# Substitutions in a minibinder for methylated-DNA--protein-cysteine methyltransferase

The target was methylated-DNA--protein-cysteine methyltransferase from Actiniaria.

Target sequence: MDTISSSFYDSPVGTYEVSADKDGILSIKLISKEKIEEHEKTMPSSARKHIQDCLKWMDVYFTDLSKIDKIKSPVLNTARFRHKKFCCHVWKMLLEELHPGQTMSYGEVAKLAGNPKAARAVGMAMKSNPFSIIMPCHRVLSRDGIGNYSSLNGVTTKRWLLEHENVNMEKLH

Starting binder sequence: GPRETLAEYVRILGSAPTMSPRELRREIGYFLYEIIAFRVLAERADPETRAEIERILPQMEAVRAEMRRILAELEAAQ

Co-folded model of the target and the binder:
């Protein structure tokens, strides 16, 4: 396995840590101020392209969302999750189907994923998501409202992302 | 507190016509985060704190709306 490299993106909702290896992005997650440290003095060339693609994608997402479909999506490395077949299936489906400004309930995701009784398993897939924003778990809502979000500053961050994407917030609690 | 945040963004609004669209969009995003955080805080605040937030939030929304209007003008000029 190649060396893991990290970089940071400052956003209106906080600082994201982006980590990658030669095969793609390993994680994108909000970090607390206490955990912001200098992680890499130099970036191995094998991970550099993936980090740069992700940072550019994040900048377009936060500052010019209308152009997100015009840029290359970062390559996500999901190899370590291959044993979690349902989880990977849900993630792949969300990437393909759930675009900015669109939302689904946990039950709708379960139905679309081929098991309408699996809403709890969908919830676990959302909680396990290592790829904030690109894997659009913030777009999955409870039937009764916005629901939970496991990222730092949870509900505030989820509300921000949805409002940023022009979701109709009048129907959310 | 919410008055200090409002005052900050009133000052930023004054500079908005001279900012690039990218810079202004980022400031609007930061302001939106503060507004949402105050809404969440008000849901659990004591009555006095909630009342102050609820008094100030409409002013924050008005400032943000004007920042967005200026952004639209800057983008149209591109």
């Amino acid at each position: 396995m190649d060396t893991i490299s990290s970089s940071f993106y400052d956003s209106p909702v906080g600082t994201y840590e982006v980590s990658a290896d030669k095969d793609g992005i390993l994680s994108i997650k909000l970090i607390s101020k206490e955990k912001i440290e200098e992680h890499e003095k130099t970036m191995p060339s094998s991970a550099r392209k993936h980090i740069q693609d992700c940072l550019k994608w994040m900048d377009v997402y936060f500052t010019d969302l209308s152009k997100i479909d015009k840029i290359k999506s970062p390559v996500l490395n999901t190899a370590r999750f291959r044993h979690k077949k349902f989880c990977c299936h849900v993630w792949k489906m969300l990437l393909e189907e759930l675009h900015p400004g669109q939302t689904m309930s946990y039950g709708e995701v379960a139905k679309l994923a081929g098991n309408p009784k699996a809403a709890r398993a969908v919830g676990m897939a959302m909680k396990s998501n290592p790829f904030s924003i690109i894997m659009p778990c913030h777009r999955v809502l409870s039937r009764d409202g916005i629901g939970n979000y496991s990222s730092l500053n949870g509900v505030t961050t989820k509300r921000w992302l949805l409002e940023h994407e022009n979701v109709n917030m009048e129907k959310l609690h | 507190g919410p008055r200090e945040t409002l005052a900050e963004y009133v000052r930023i609004l004054g500079s908005a016509p001279t900012m690039s669209p990218r810079e202004l969009r980022r400031e609007i995003g930061y302001f939106l985060y503060e507004i949402i955080a105050f809404r969440v805080l008000a849901e659990r605040a004591d009555p006095e704190t909630r009342a102050e937030i609820e008094r100030i939030l409409p002013q924050m929304e008005a400032v943000r709306a004007e920042m967005r209007r200026i952004l639209a003008e800057l983008e149209a000029a591109q």

All structures, and all verdicts on whether a substitution strengthened, weakened or maintained binding, came from computation rather than measurement.

## Tyr30Asp and Ile36Val

The first candidate combined Tyr30Asp with Ile36Val and was a far poorer predicted binder than the starting design, which remained the incumbent. Both positions lay in the binder's second helix. Tyr30 had rested against the target's loop residues Ser11 and Pro12, and Ile36 against Thr156, Arg159 and Trp160 of a target helix. The candidate could not be placed reliably, so its contacts were unknown. Both replacements were smaller and may have given up useful packing, but their effects could not be separated.

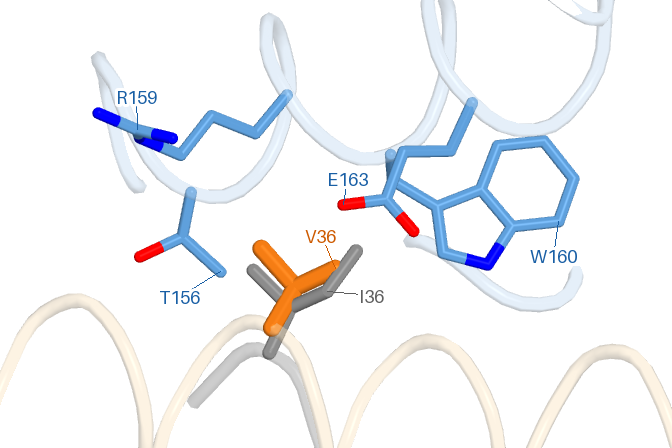
Binder Ile36Val, with the old side chain in gray, the new one in orange, and target Thr156, Arg159, Trp160 and Glu163 in blue. Throughout, dashed lines are the polar contacts of just the one model drawn; the text goes by what most predictions agree on, which may be fewer bonds.

## Arg22His and Ile36Phe

Together, Arg22His and Ile36Phe were predicted to be very harmful. In the incumbent, Arg22, also in the second helix, formed a salt bridge with target Asp59. No dependable complex emerged for the candidate. Histidine, shorter and usually neutral, would be a weak substitute in that bridge, while phenylalanine might have crowded the space beside target Trp160. Either could have accounted for the loss.

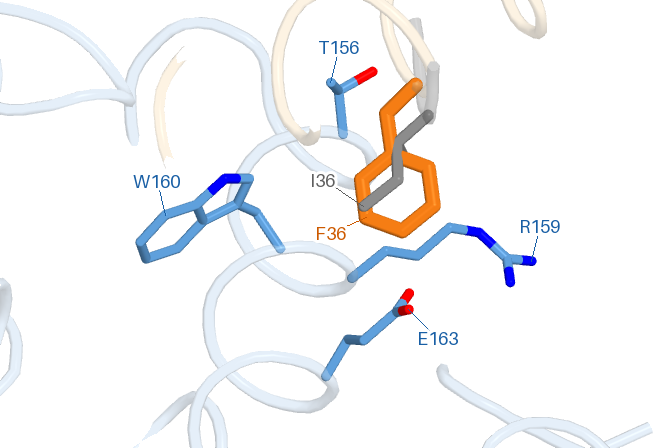
Binder Ile36Phe beside target Thr156, Arg159, Trp160 and Glu163.

## Tyr33Leu and Ala37Gln

With Tyr33Leu and Ala37Gln, the design was less likely to bind, by the model. Binder Tyr33 had nestled among target Pro12, Val13, Thr156 and Trp160 and hydrogen-bonded to Asn153, whereas binder Ala37 had only grazed target Thr156. The new arrangement was uncertain. Leucine kept hydrophobic character but lacked the ring and hydroxyl, and glutamine added polar bulk, so either might have spoiled the fit.

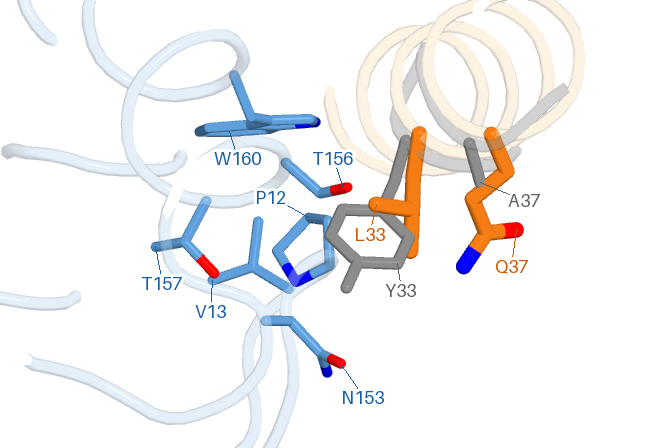
Binder Tyr33Leu and Ala37Gln with target Pro12, Val13, Asn153, Thr156, Thr157 and Trp160.

## Tyr33Gln

Tyr33Gln alone produced a much poorer predicted binder. The model found no trustworthy placement for it, but this time the loss belonged to a single position. Glutamine can form hydrogen bonds, yet it offers little of the broad, flat surface that tyrosine had laid against target Val13 and Trp160. The result suggested that this site depended on nonpolar packing.

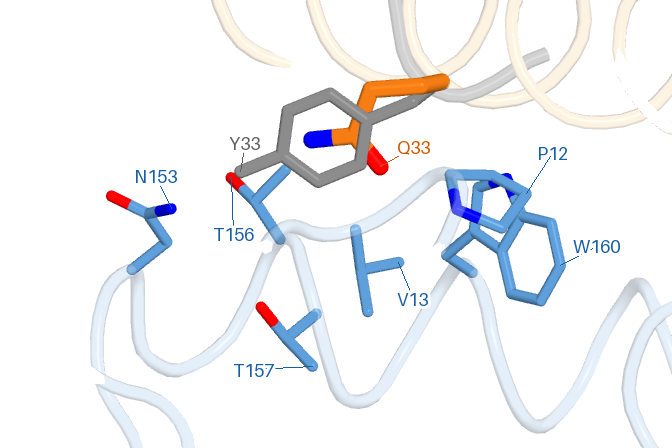
Binder Tyr33Gln among target Pro12, Val13, Asn153, Thr156, Thr157 and Trp160.

## Arg22Tyr

Arg22Tyr was predicted to be harmless, though it brought no gain and was not kept. The salt bridge to target Asp59 gave way to a hydrogen bond with the same residue, and the tyrosine leaned against target Asp59 and Thr63. In this background, those contacts apparently made up for the missing charge pair.

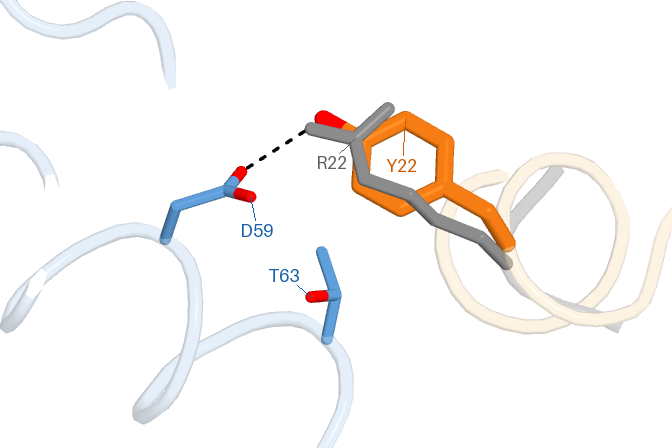
Binder Arg22Tyr next to target Asp59 and Thr63.

## Gly29Ala and Glu43Ile

The model judged the candidate carrying Gly29Ala and Glu43Ile far less likely to bind. The backbone of binder Gly29 had hydrogen-bonded to target Trp160, and binder Glu43, farther along the second helix, had paired with target Arg159. The candidate's own contacts could not be established. Even a methyl group can obstruct the close approach that glycine allows, and isoleucine cannot form a salt bridge, so both substitutions were plausible causes.

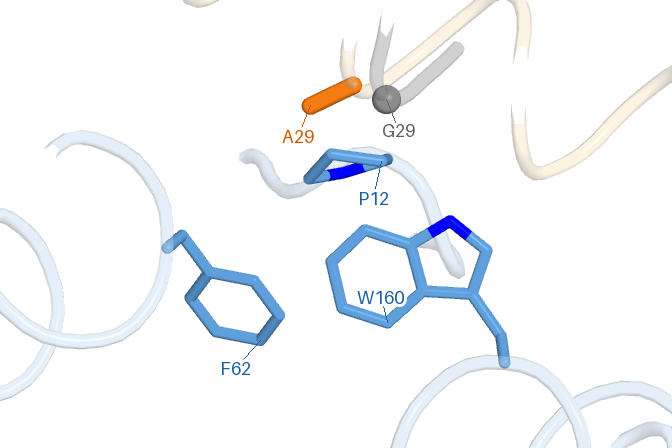
Binder Gly29Ala near target Pro12, Phe62 and Trp160.

## Arg3Pro

Arg3Pro left predicted binding about the same, and the starting design stayed the incumbent. Neither residue made lasting contact with the target from this spot in the binder's first helix. Proline often disrupts helices but is better tolerated near their beginning, which may have applied here.

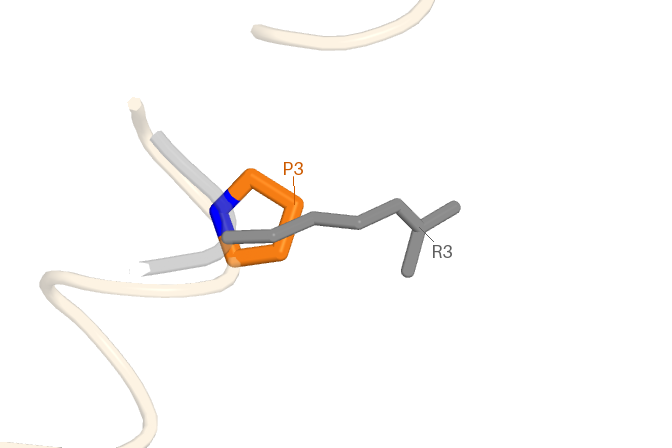
Binder Arg3Pro, with no target residue near enough to be drawn.

## Glu27Ser and Tyr30Arg

The pairing of Glu27Ser and Tyr30Arg was predicted to be helpful, and this candidate became the incumbent. Binder position 27 had no persistent target contact before or after. At position 30, tyrosine had simply lain against target Ser11 and Pro12. Arginine retained the Pro12 contact, hydrogen-bonded to the Ser11 backbone and formed a salt bridge with target Asp10.

Neighboring contacts shifted too. Binder Arg26 gained packing and a salt bridge with target Asp10 while losing contact with Thr63. Binder Arg25 lost its hydrogen bond to the target's Thr63 backbone and its salt bridge to Asp64. Better charge matching around Asp10 was a reasonable explanation for the net gain, although neither substitution was tested alone.

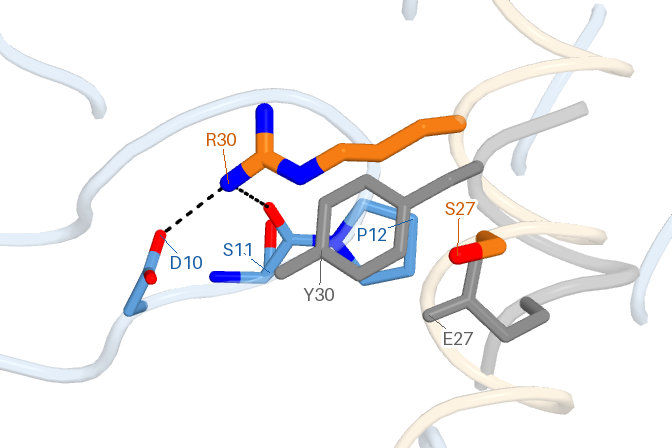
Binder Tyr30Arg and Glu27Ser with target Asp10, Ser11 and Pro12.

## Arg39Glu

Arg39Glu gave a far better predicted binder and was carried forward. Binder Arg39, in the second helix, had formed a salt bridge with target Glu163. The glutamate only brushed target Arg159, while binder Val40 newly settled against that arginine. These contacts did not readily explain so large a gain. Reversing the charge may have relieved repulsion from Arg159, a reminder that a residue in a salt bridge also feels the other charges around it.

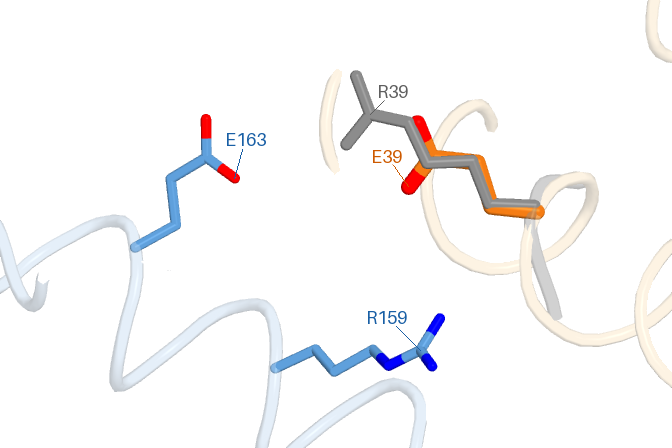
Binder Arg39Glu beside target Arg159 and Glu163.

## Arg22Phe

By the model, Arg22Phe made the design much less likely to bind than the new incumbent. The bridge to target Asp59 disappeared, and phenylalanine found no stable contact in its place. Binder Glu39 gained a salt bridge with target Arg159, evidently without compensating. Unlike the tyrosine tolerated earlier, phenylalanine had no hydroxyl to offer Asp59, although the two rings were tested in different backgrounds.

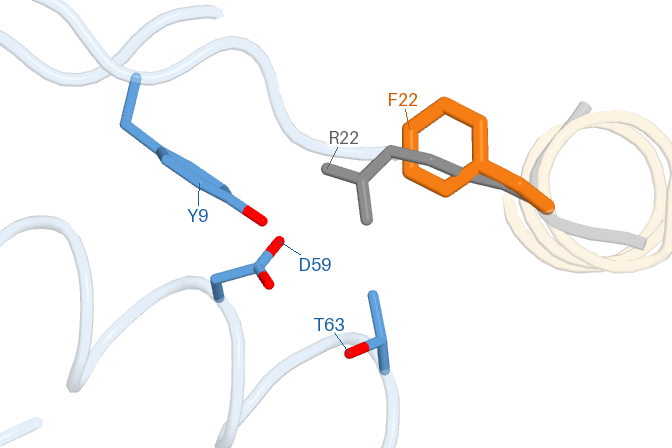
Binder Arg22Phe near target Tyr9, Asp59 and Thr63.

## Arg25Lys and Tyr33Phe

A candidate with Arg25Lys and Tyr33Phe was more likely to bind, by the model, and took over as the incumbent. Binder Lys25 preserved arginine's packing against target Thr63 and added a hydrogen bond to its backbone. Binder Phe33 stayed against target Val13, Thr156 and Trp160, and touched Asn153 where tyrosine had hydrogen-bonded to it. The hydroxyl thus appeared dispensable, but this comparison alone could not assign the gain.

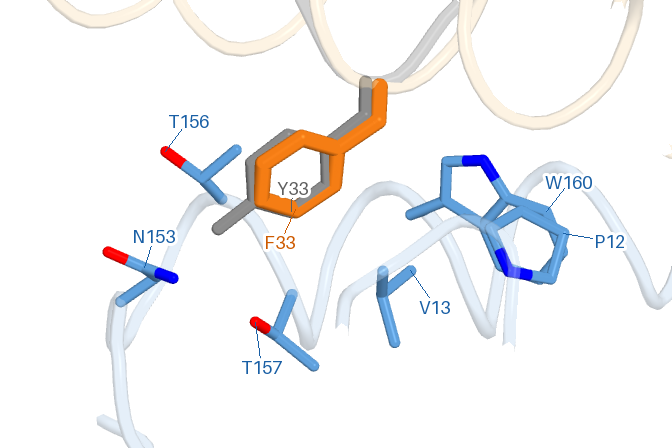
Binder Tyr33Phe among target Pro12, Val13, Asn153, Thr156, Thr157 and Trp160.

## Lys25Arg

The reversal Lys25Arg was harmless in the prediction, and the incumbent kept its lysine. Both side chains lay against target Thr63 and hydrogen-bonded to its backbone. Binder Arg30 lost its salt bridge with target Asp10 at no evident cost. Because restoring arginine changed so little, Tyr33Phe probably supplied most of the preceding gain, perhaps because a ring without a hydroxyl is easier to bury.

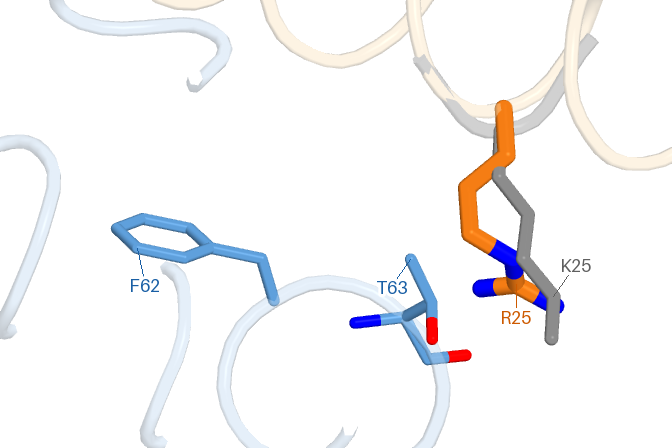
Binder Lys25Arg next to target Phe62 and Thr63.

## Arg22Tyr and Lys25Arg

Combining Arg22Tyr with Lys25Arg was predicted to be severely harmful. Binder Tyr22 again traded the salt bridge for a hydrogen bond to target Asp59 and packing against Asp59 and Thr63. Binder Arg25 still touched target Thr63 but lacked lysine's hydrogen bond to its backbone. Each substitution had been tolerated alone, though Arg22Tyr only in the starting design. They may have interfered with each other around Thr63, or the incumbent may have come to rely more on Arg22. The contacts left the size of the loss unexplained.

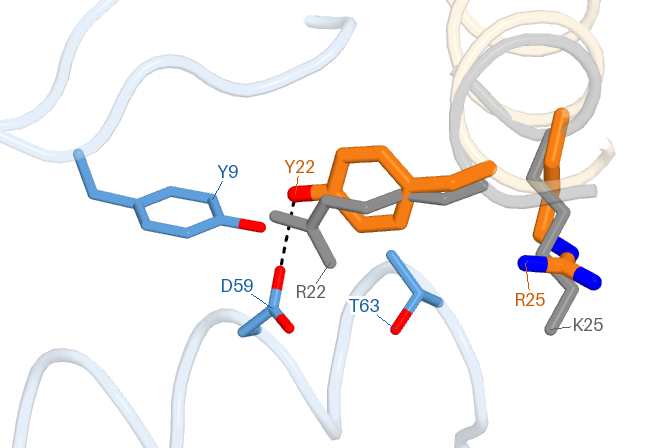
Binder Arg22Tyr and Lys25Arg with target Tyr9, Asp59 and Thr63.

## Arg22Tyr and Phe33Tyr

Arg22Tyr with Phe33Tyr yielded a poorer predicted binder than the incumbent. Binder Tyr22 made the same exchange of contacts as before, and binder Tyr33 recovered its hydrogen bond to target Asn153. Binder Arg26 also gained a hydrogen bond to target Tyr9 and contact with Thr63. The added hydrogen bonds apparently did not repay the loss of the salt bridge, the burial of a hydroxyl, or both.

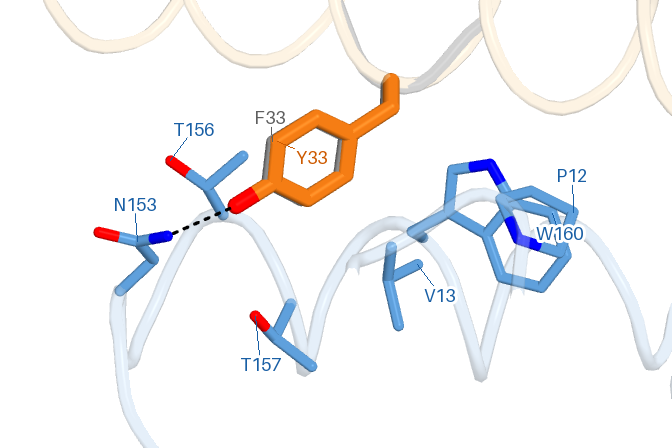
Binder Phe33Tyr among target Pro12, Val13, Asn153, Thr156, Thr157 and Trp160.

## Thr18Ser

After Thr18Ser, the design was about as likely to bind, by the model, and the incumbent was retained. Neither side chain engaged the target consistently from this position in the binder's first helix, so removing a methyl group presumably mattered little.

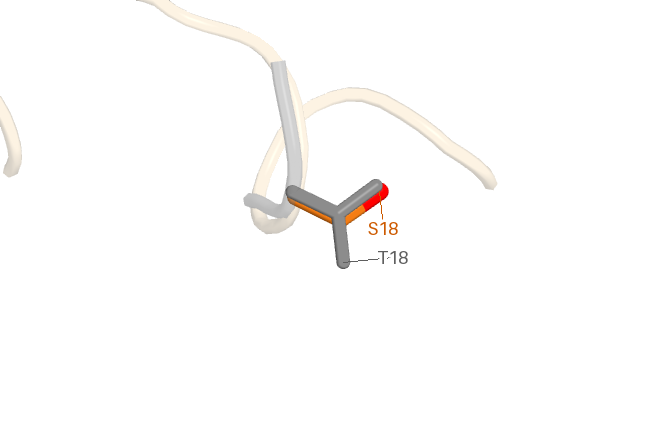
Binder Thr18Ser, with no target residue close enough to show.

## The resulting design and the target's preferences

The best design overall carried Arg25Lys, Glu27Ser, Tyr30Arg, Tyr33Phe and Arg39Glu. It was a far better predicted binder than the starting design, and its interface was modelled with confidence.

Final binder sequence: GPRETLAEYVRILGSAPTMSPRELKRSIGRFLFEIIAFEVLAERADPETRAEIERILPQMEAVRAEMRRILAELEAAQ

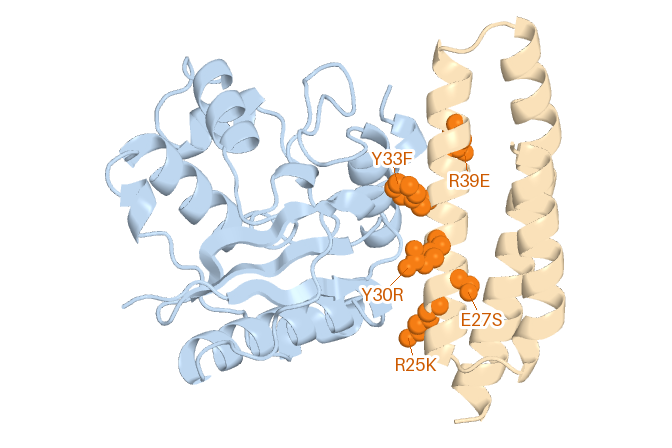
The whole final complex, with the target in pale blue, the binder in pale orange and the side chains that differ from the start as orange spheres.

The predictions favored a binder whose second helix presented a nonpolar center between oppositely charged ends. At the center, binder position 33 did best with an aromatic ring, preferably phenylalanine, against target Val13, Asn153, Thr156 and Trp160. Binder Leu32 and Ile36 added packing around Trp160, and the backbone of binder Gly29 hydrogen-bonded to it. Glutamine at position 33 was strongly disfavored. Keeping Gly29 and Ile36 looked prudent, although they were only replaced alongside other substitutions.

At one end, the predictions favored positive binder side chains: Arg22 for target Asp59, Arg26 and Arg30 for target Asp10, and lysine or arginine at position 25 for target Thr63. Aromatic residues at binder position 22 were best avoided, since tyrosine was tolerated only in the starting background and phenylalanine fared badly. At the other end, the predictions favored acidic side chains around target Arg159, which in the final model formed salt bridges with binder Glu39 and Glu43 and lay against binder Val40. Arginine at binder position 39 was best avoided, even though it could pair with target Glu163.